# Nanobody against a Cro/C1-type helix-turn-helix domain: substitution log

The target is an HTH cro/C1-type domain-containing protein from the Terrabacteria group, a member of a well-known family of DNA-binding folds.

Target sequence: MRKWLADLREEAGYSQQALADRIMISRSHLSSIEVGTRDPSVDTAKSISSALGFQWTLFFEDNGRISSRKTTA

The binder is a nanobody of 117 residues, numbered sequentially along the chain rather than by an antibody scheme.

Starting design: QVQLQESGGGLVQAGGSLRLSCAASGSIFYGHIDGWYRQAPGKQRELVAVIKHDEQRVADSVKGRFTISRDNAKNTVYLQMDSLRPEDTAVYYCNALVIGVNYGDYWGQGTQVTVSS

Structure prediction before any mutation:
Amino acid sequence: MRKWLADLREEAGYSQQALADRIMISRSHLSSIEVGTRDPSVDTAKSISSALGFQWTLFFEDNGRISSRKTTA
Amino acid sequence: QVQLQESGGGLVQAGGSLRLSCAASGSIFYGHIDGWYRQAPGKQRELVAVIKHDEQRVADSVKGRFTISRDNAKNTVYLQMDSLRPEDTAVYYCNALVIGVNYGDYWGQGTQVTVSS
């Protein structure tokens, strides 16, 4: 589950529908990416990250290898 | 650095047409996803239309009346607004979501569209 993504979207003021509309994917597609049942394509990752202001590589950087990094800035 | 410049706004009678243009300057020719948004007085900014490559969508409120298009050779995005209504009165902003070297979310200054009844 990519709670970090849902948190960033909410902090930016987007509903799932509003962000999905902006980046031209279905709301269900975005929901699956947030839940973690679907990985975004590179194109979709770049779309989400540019809209929310983070580096798209965060989707692929290492969900398990750098998990401890969340507690340091 | 990307700068966006809107043009084509103005005063028009209901039922009329306007074409907005958004030209990008600097080192980028177009965004990854380009769009038009609008904000009426006292309301939140809302999505009007977006375009990515050759795929476009428009908001339900303007479906069948507004068309977004892009000319990559001119580095310009257009919003064709037909059958204008007074409720379309707003400041219209162009937007580019840019990826790569000039990565970012870029906005124009806005252009006023006023539709009189």

The site poses a mixed chemical problem. Arg22 of the target sits beside Asp21, and Asp43 lies near Lys46, so charges of both signs are close together. Between them are greasy side chains (Ile23, Met24, Phe54), small ones (Ser47, Ser49, Ser50, Ala51) and exposed backbone. A binder has to answer the charges, cover the greasy parts and still fit closely against the small residues.

The starting nanobody uses all three CDRs. In CDR1, His32 hydrogen-bonds to the target's Asp43 and Ser47, while Ile33 lies against Ile23. In CDR2, Lys52 forms a salt bridge with Asp43, and Val50, Glu55 and Arg57 lean on Met24. In CDR3, Leu97 covers Arg22 and Ala51, Tyr103 reaches the serines and Phe54, and Asp105 pairs with Arg22.

Structures and outcomes here are computed, not measured: the effect of each substitution is inferred from how a structure prediction model rates the interface. Each step starts from the best design so far.

## 1. His32Asp and Asp105Gln

The His32Asp, Asp105Gln variant is likely to bind the target more avidly than the starting design, and it becomes the best design so far. In CDR1, His32 gives up its hydrogen bonds to the target's Asp43 and Ser47, and Asp32 makes no steady contact in their place. Near the end of CDR3, Asp105 loses its salt bridge with Arg22, but Gln105 hydrogen-bonds to Tyr14 and to the backbone of Ala51. Uncharged and polar, glutamine probably suits that spot, though the pair was tested together and neither substitution can be credited alone.

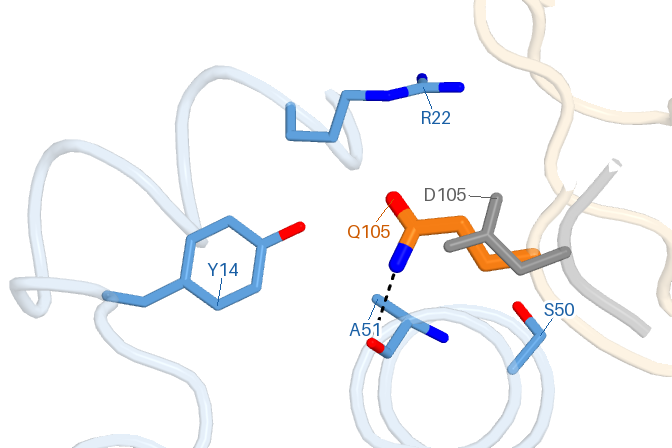
Close-up of Asp105Gln with the target's Tyr14, Arg22, Ser50 and Ala51; the old side chain is gray, the new one orange and the target's residues blue. The close-ups each come from a single predicted structure, whose polar contacts are dashed; the discussion ignores those that don't recur across predictions.

## 2. Ala96Ile and Gly104Phe

Given Ala96Ile and Gly104Phe, the variant is expected to fall far short of the best design so far in binding the target, so it is dropped. Both positions are in CDR3, where Ala96 lightly touches the target's Arg22 and Gly104 lightly touches Ser50. With the larger side chains, the model no longer settles on a way for the binder to sit. A likely reason is bulk: both substitutions add a large greasy group where a very small residue sat close to the target.

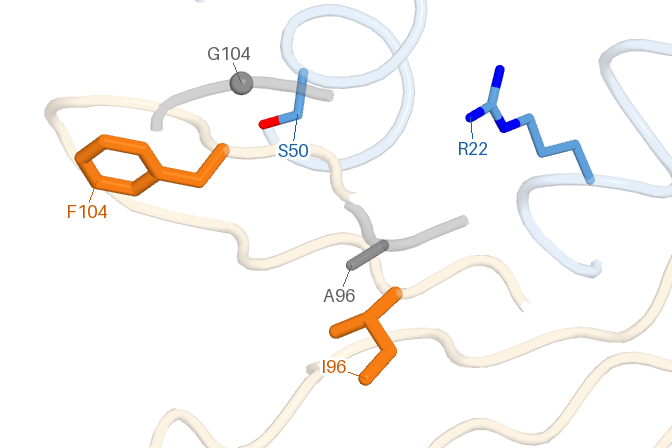
Close-up of Gly104Phe and Ala96Ile, with the target's Arg22 and Ser50.

## 3. Ile33Trp and Tyr103Thr

A change is made to the binder: Ile33Trp in CDR1 with Tyr103Thr in CDR3. The predicted outcome for binding is a large decline, and the best design so far stands. Ile33 had been resting on the target's Ile23 and Ser47, with its backbone hydrogen-bonded to Arg22. Tyr103 had covered Lys46, Ser49, Ser50 and Trp56, with hydrogen bonds to Ser49 and the backbone of Phe54. No reliable placement is predicted for the variant. Tryptophan may be too large for the space isoleucine filled, while threonine is too short to replace tyrosine's broad contact; the data don't separate the two.

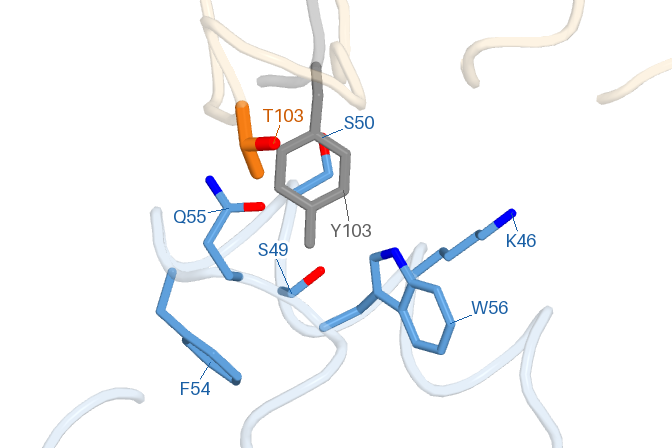
Close-up of Tyr103Thr, with the target's Lys46, Ser49, Ser50, Phe54, Gln55 and Trp56.

## 4. Val98Leu and Tyr103Pro

Logged: Val98Leu and Tyr103Pro, both in CDR3. Predicted affinity for the target: maintained, so the best design so far is kept. Pro103 retains only a slight touch on the target's Ser50, losing tyrosine's wide contact and its hydrogen bonds. At the neighboring position, the backbone of Leu98 now hydrogen-bonds to Ser50. Elsewhere, Ile33 gains contact with Met24, while Val50 and Leu97 lose theirs with Arg22. The gains and losses plausibly offset each other, which would mean that tyrosine's many contacts at 103 are worth less than they appear.

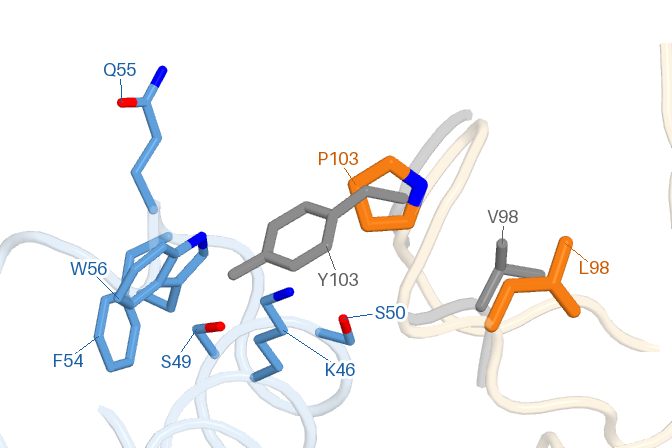
Close-up of Tyr103Pro and Val98Leu, with the target's Lys46, Ser49, Ser50, Phe54, Gln55 and Trp56.

## 5. Asp34Met and Gln105Asn

Asp34Met with Gln105Asn yields a binder that, compared to the best design so far, is predicted to grip the target far less firmly. It is not carried forward. In CDR1, Asp34 has only a slight contact with the target's Arg22, and Met34 has no steady one. In CDR3, Asn105 swaps glutamine's hydrogen bonds to Tyr14 and the Ala51 backbone for one to Arg22. The backbone hydrogen bonds from Ile33 and Asn95 to Arg22 also disappear. Asparagine is one carbon shorter than glutamine, which may explain the lost reach, but the loss of a negative charge at 34 could matter as much.

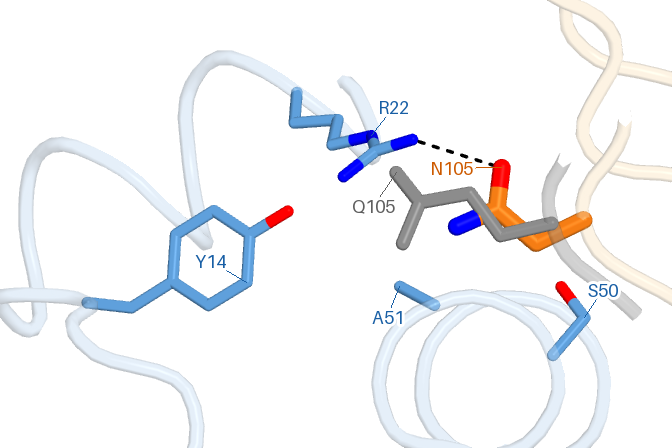
Close-up of Gln105Asn, with the target's Tyr14, Arg22, Ser50 and Ala51.

## 6. Leu97Thr

The Leu97Thr variant is likely to bind the target far less avidly than the best design so far, which therefore stays in place. This CDR3 substitution is tested alone, so the decline belongs to it. Leu97 lies over the target's Arg22, Ser50 and Ala51. With threonine there, the model finds no dependable placement for the binder. The probable cause is that threonine is smaller and more polar, and so covers less of this patch.

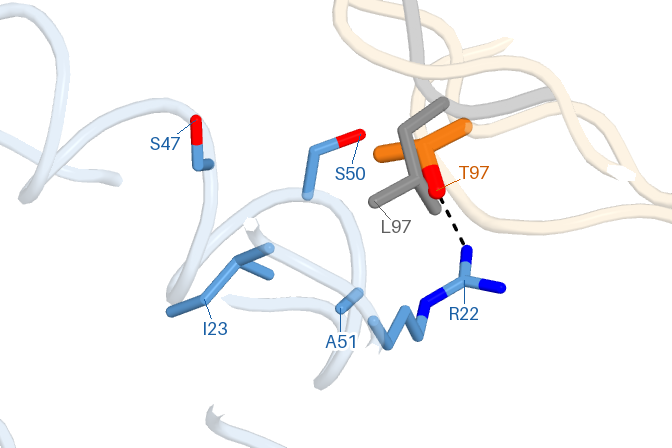
Close-up of Leu97Thr, with the target's Arg22, Ile23, Ser47, Ser50 and Ala51.

## 7. Arg57Tyr and Leu97Gly

Given Arg57Tyr and Leu97Gly, the variant is expected to fall well short of the best design so far in binding the target, and it is set aside. In CDR2, Arg57 lies against the target's Met24; in CDR3, Leu97 covers Arg22, Ser50 and Ala51. The binder's position becomes uncertain once both are replaced. Glycine has no side chain to cover the patch under position 97, which probably accounts for much of the loss, although the part played by Tyr57 remains unknown.

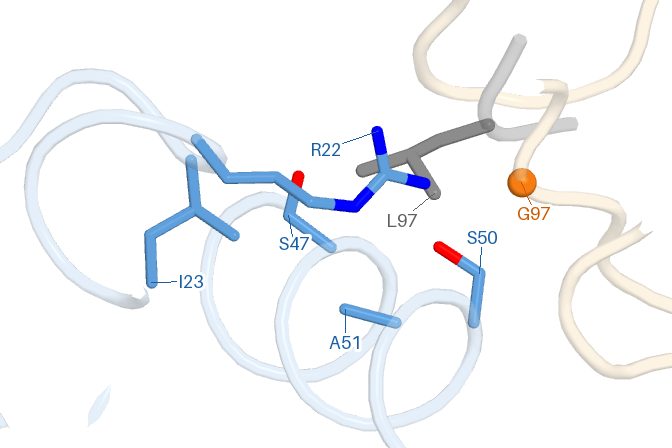
Close-up of Leu97Gly, with the target's Arg22, Ile23, Ser47, Ser50 and Ala51.

## 8. Gly35Pro and Ile99Thr

A change is made to the binder: Gly35Pro in CDR1 and Ile99Thr in CDR3. The predicted outcome for binding is a steep decline, and the best design so far is retained. Gly35 just reaches the target's Arg22, while Ile99 rests against Lys46. Neither new residue is placed with any certainty. Proline restricts the backbone where glycine leaves it free, and threonine offers less greasy surface than isoleucine. Either could be responsible.

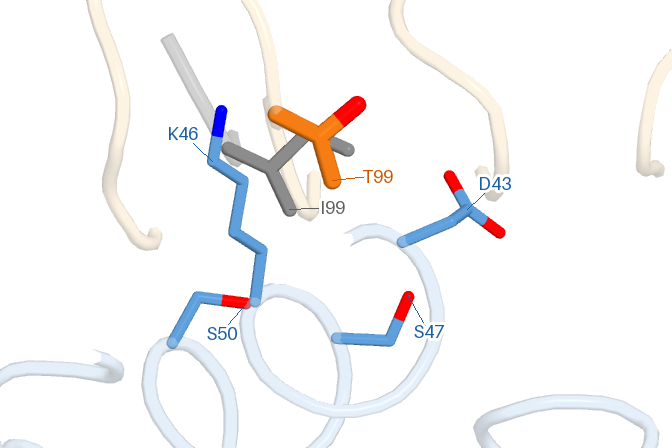
Close-up of Ile99Thr, with the target's Asp43, Lys46, Ser47 and Ser50.

## 9. Asp34Trp and Arg57Met

Logged: Asp34Trp and Arg57Met. Predicted affinity for the target: worsened, so the best design so far remains. Trp34 in CDR1 keeps the same faint contact with the target's Arg22 that Asp34 had. Met57 in CDR2 still leans on Met24, as Arg57 did, but nearby Glu55 lets go of Met24. These small shifts don't fully explain the result. One possibility is that removing the negative charge at 34 leaves the neighborhood of Arg22 less favorable.

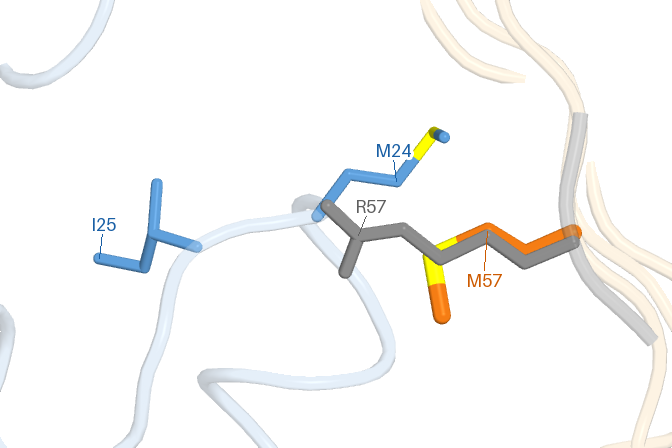
Close-up of Arg57Met, with the target's Met24 and Ile25.

## 10. Ile51Pro and Leu97Val

Ile51Pro with Leu97Val yields a binder that, compared to the best design so far, is predicted to hold the target much less firmly, and it goes no further. Ile51, in CDR2, makes only marginal contact with the target's Met24, whereas Leu97 spreads over Arg22, Ser50 and Ala51. The predicted placement is no longer trustworthy. Valine is greasy but shorter than leucine, so it may not fill the space at 97; proline's rigidity in CDR2 is an equally reasonable suspect.

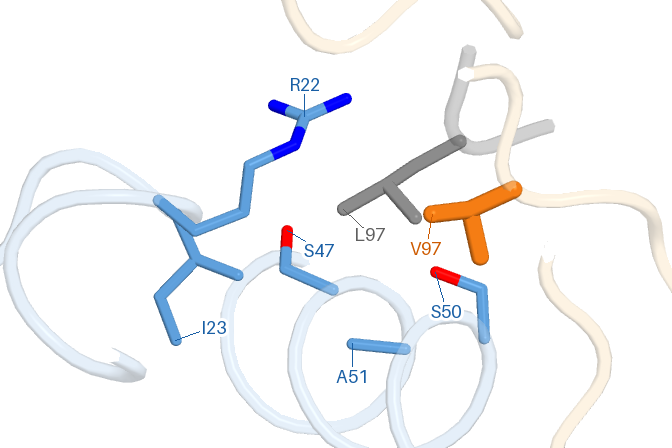
Close-up of Leu97Val, with the variant laid onto the earlier design's pose and the target's Arg22, Ile23, Ser47, Ser50 and Ala51 drawn.

## 11. Ile51Leu

The Ile51Leu variant is likely to bind the target less avidly than the best design so far, which is kept. Made alone in CDR2, this substitution barely alters size or polarity, and Leu51 has the same marginal contact with the target's Met24 as Ile51. The listed contacts therefore give no reason for the decline. The difference in side-chain shape may disturb how the loop is supported, but that is only a guess.

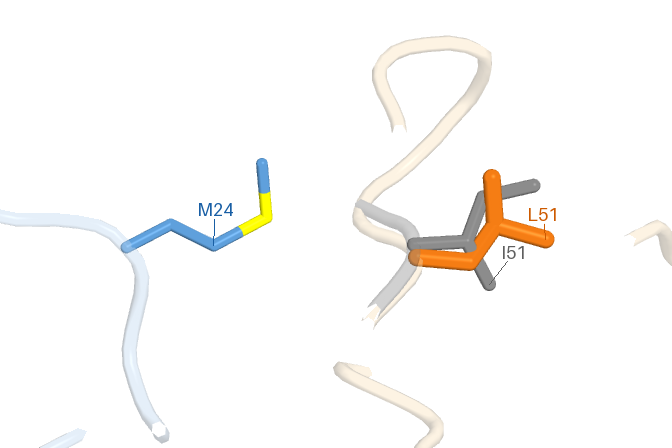
Close-up of Ile51Leu, with the target's Met24.

## 12. Ile33Ser

Given Ile33Ser, the variant is expected to surpass the best design so far in binding the target, and it takes over that role. This CDR1 substitution stands alone, so the gain is its own. Ile33 covered the target's Ile23 and Ser47; Ser33 gives that up but keeps the backbone hydrogen bond to Arg22 and adds one from its side chain. Next to it, Asp32 now hydrogen-bonds to Ser47, though it also comes near Asp43, which carries the same charge. A small polar residue probably suits Arg22 better than a greasy one here.

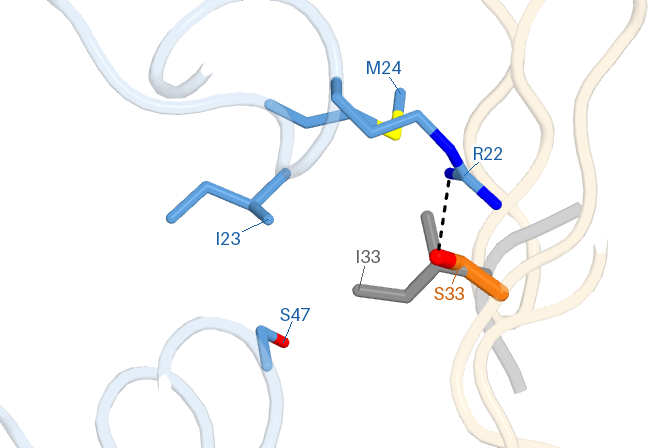
Close-up of Ile33Ser, with the target's Arg22, Ile23, Met24 and Ser47.

## 13. Val101Tyr and Asn102Tyr

A change is made to the binder: Val101Tyr and Asn102Tyr, side by side in CDR3. The predicted outcome for binding is no change, and the best design so far is not replaced. Neither original residue has a steady contact with the target, and neither tyrosine gains one. The likely explanation is simple: aromatic rings that don't meet the target have little to add.

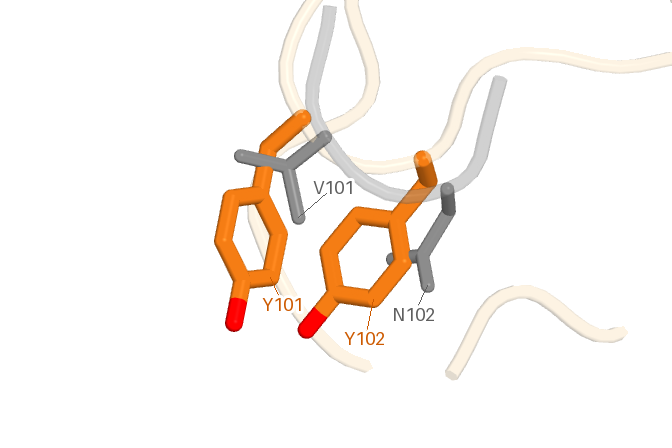
Close-up of Val101Tyr and Asn102Tyr, where no target residue is close enough to be drawn.

## 14. Asn95Arg

Logged: Asn95Arg, a single substitution in CDR3. Predicted affinity for the target: worsened, and the best design so far holds its place. Asn95 hydrogen-bonds to the target's Arg22 through both backbone and side chain. Arg95 instead forms a salt bridge with Glu11, and the whole binder adopts a different pose. Placing a positive charge beside Arg22 likely causes repulsion, which would fit the binder's move elsewhere.

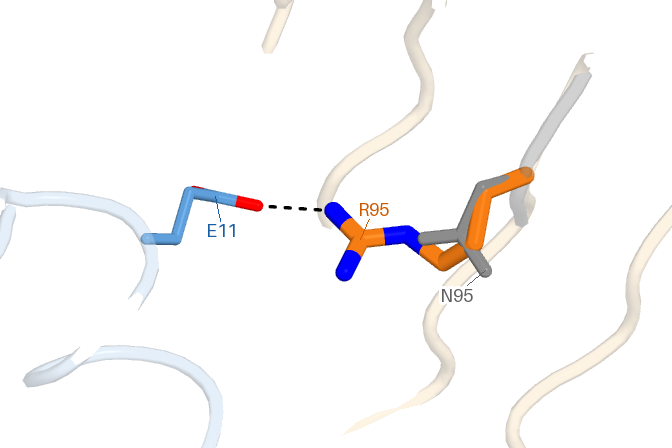
Close-up of Asn95Arg, with the old binder laid onto the new pose and the target's Glu11 drawn.

## 15. Gly31Ile and Gly104Glu

Gly31Ile with Gly104Glu yields a binder that, compared to the best design so far, is predicted to grip the target more firmly, and it is carried forward. Ile31 in CDR1 makes no steady contact, just as Gly31 made none. Glu104 in CDR3 touches the target's Ser50 only lightly, as Gly104 did. Nearby, Tyr103 gains contacts with Gln55 and Trp56 but loses hydrogen bonds to Ser49 and the Lys46 backbone. The direct contacts leave the gain largely unexplained, and the two substitutions can't be separated.

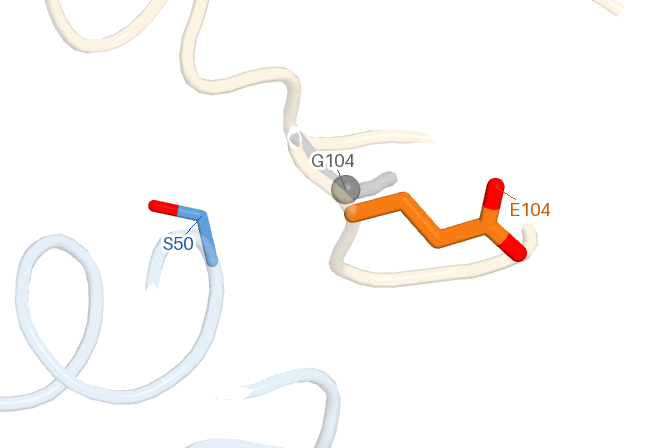
Close-up of Gly104Glu, with the target's Ser50.

## 16. Glu55Trp and Tyr103Asn

The Glu55Trp, Tyr103Asn variant is likely to bind the target about as well as the best design so far, which is left unchanged. In CDR2, Trp55 has a weaker hold on the target's Met24 than Glu55 had. In CDR3, Asn103 gives up tyrosine's contacts with Lys46, Gln55 and Trp56, yet it touches Ser50 and Phe54 and hydrogen-bonds to Ser49 and the Phe54 backbone. Asparagine's compact polar group may make up for the lost aromatic surface.

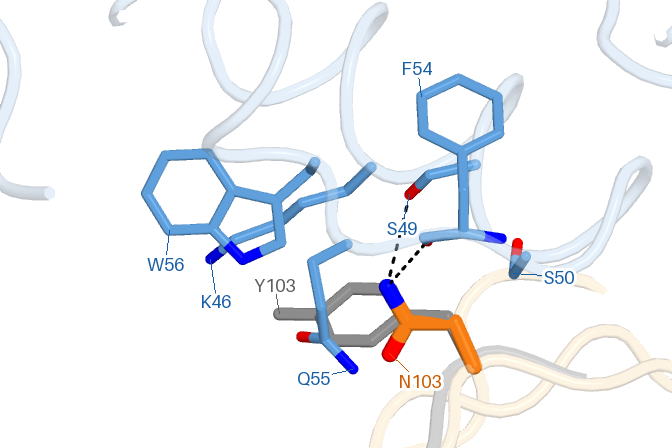
Close-up of Tyr103Asn, with the target's Lys46, Ser49, Ser50, Phe54, Gln55 and Trp56.

## 17. Leu97Phe and Tyr103Gly

Given Leu97Phe and Tyr103Gly, both in CDR3, the variant is expected to surpass the best design so far in binding the target, and it replaces it. Phe97 keeps leucine's contacts with the target's Arg22, Ser50 and Ala51 and extends to Ile23. Gly103 loses all of tyrosine's side-chain contacts but forms a backbone-to-backbone hydrogen bond with Phe54. Around it, the Val98 backbone hydrogen-bonds to Ser50, and Asn102 meets Phe54. Phenylalanine's larger greasy surface probably helps at 97, while glycine may let the loop come closer; the two effects remain entangled.

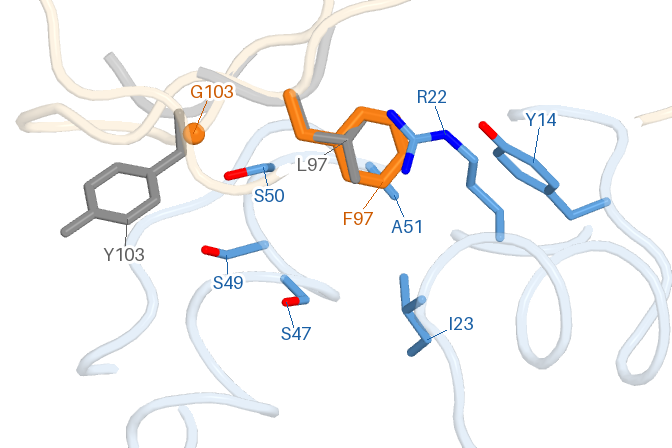
Close-up of Tyr103Gly and Leu97Phe, with the target's Tyr14, Arg22, Ile23, Ser47, Ser49, Ser50 and Ala51.

## The final design

The variant from step 17 is the overall best, and its predicted binding is far better than that of the starting design. It carries Gly31Ile, His32Asp, Ile33Ser, Leu97Phe, Tyr103Gly, Gly104Glu and Asp105Gln.

Final design: QVQLQESGGGLVQAGGSLRLSCAASGSIFYIDSDGWYRQAPGKQRELVAVIKHDEQRVADSVKGRFTISRDNAKNTVYLQMDSLRPEDTAVYYCNAFVIGVNGEQYWGQGTQVTVSS

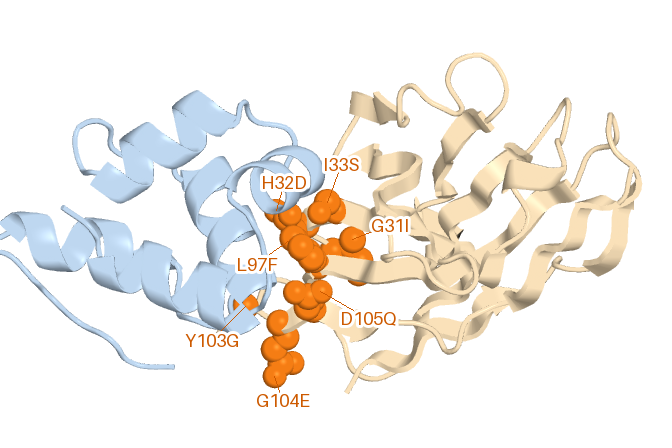
The whole final complex, with the target in pale blue, the binder in pale orange and the side chains that differ from the start as orange spheres.

## What this target wants from a binder

The predictions favor a binder that surrounds the target's Arg22 with polar groups and covers the neighboring surface with one well-sized greasy side chain. Whether the final design binds in reality is unknown.

Position 97 is the clearest anchor. It calls for a large greasy side chain: threonine alone costs a great deal, glycine and valine also fail in paired substitutions, and phenylalanine appears in the final design, though it arrives together with Gly103.

Around Arg22, small polar residues do well. Ser33 is better than isoleucine on its own, and Asn95 is worth keeping, since arginine there shifts the whole pose. Gln105 looks well matched to Tyr14 and the Ala51 backbone, but the evidence comes from paired changes. Asp34 is also best left alone, as both variants that replace it decline, each alongside another substitution.

In CDR2, Lys52 answers Asp43 with a salt bridge in the final model, while Val50, Glu55 and Arg57 lie along Met24. Lys52 and Val50 are never varied, so their importance is inferred from contacts alone. Ile51 tolerates even leucine poorly, despite hardly touching the target.

Position 103 is more forgiving than its contacts suggest. Proline and asparagine hold level and glycine features in a gain, each with a partner substitution, so a large aromatic side chain doesn't seem necessary there. Close backbone contact with Phe54 may serve as well.

What to avoid is a positive charge at 95, a shortened or polar side chain at 97 and, more tentatively, large greasy groups at 96 and 104 or proline at 35 and 51. Extra aromatic residues at 101 and 102 bring no predicted benefit. A broader lesson is that counting contacts can mislead: the swap at 33 gives up greasy contact and still comes out ahead.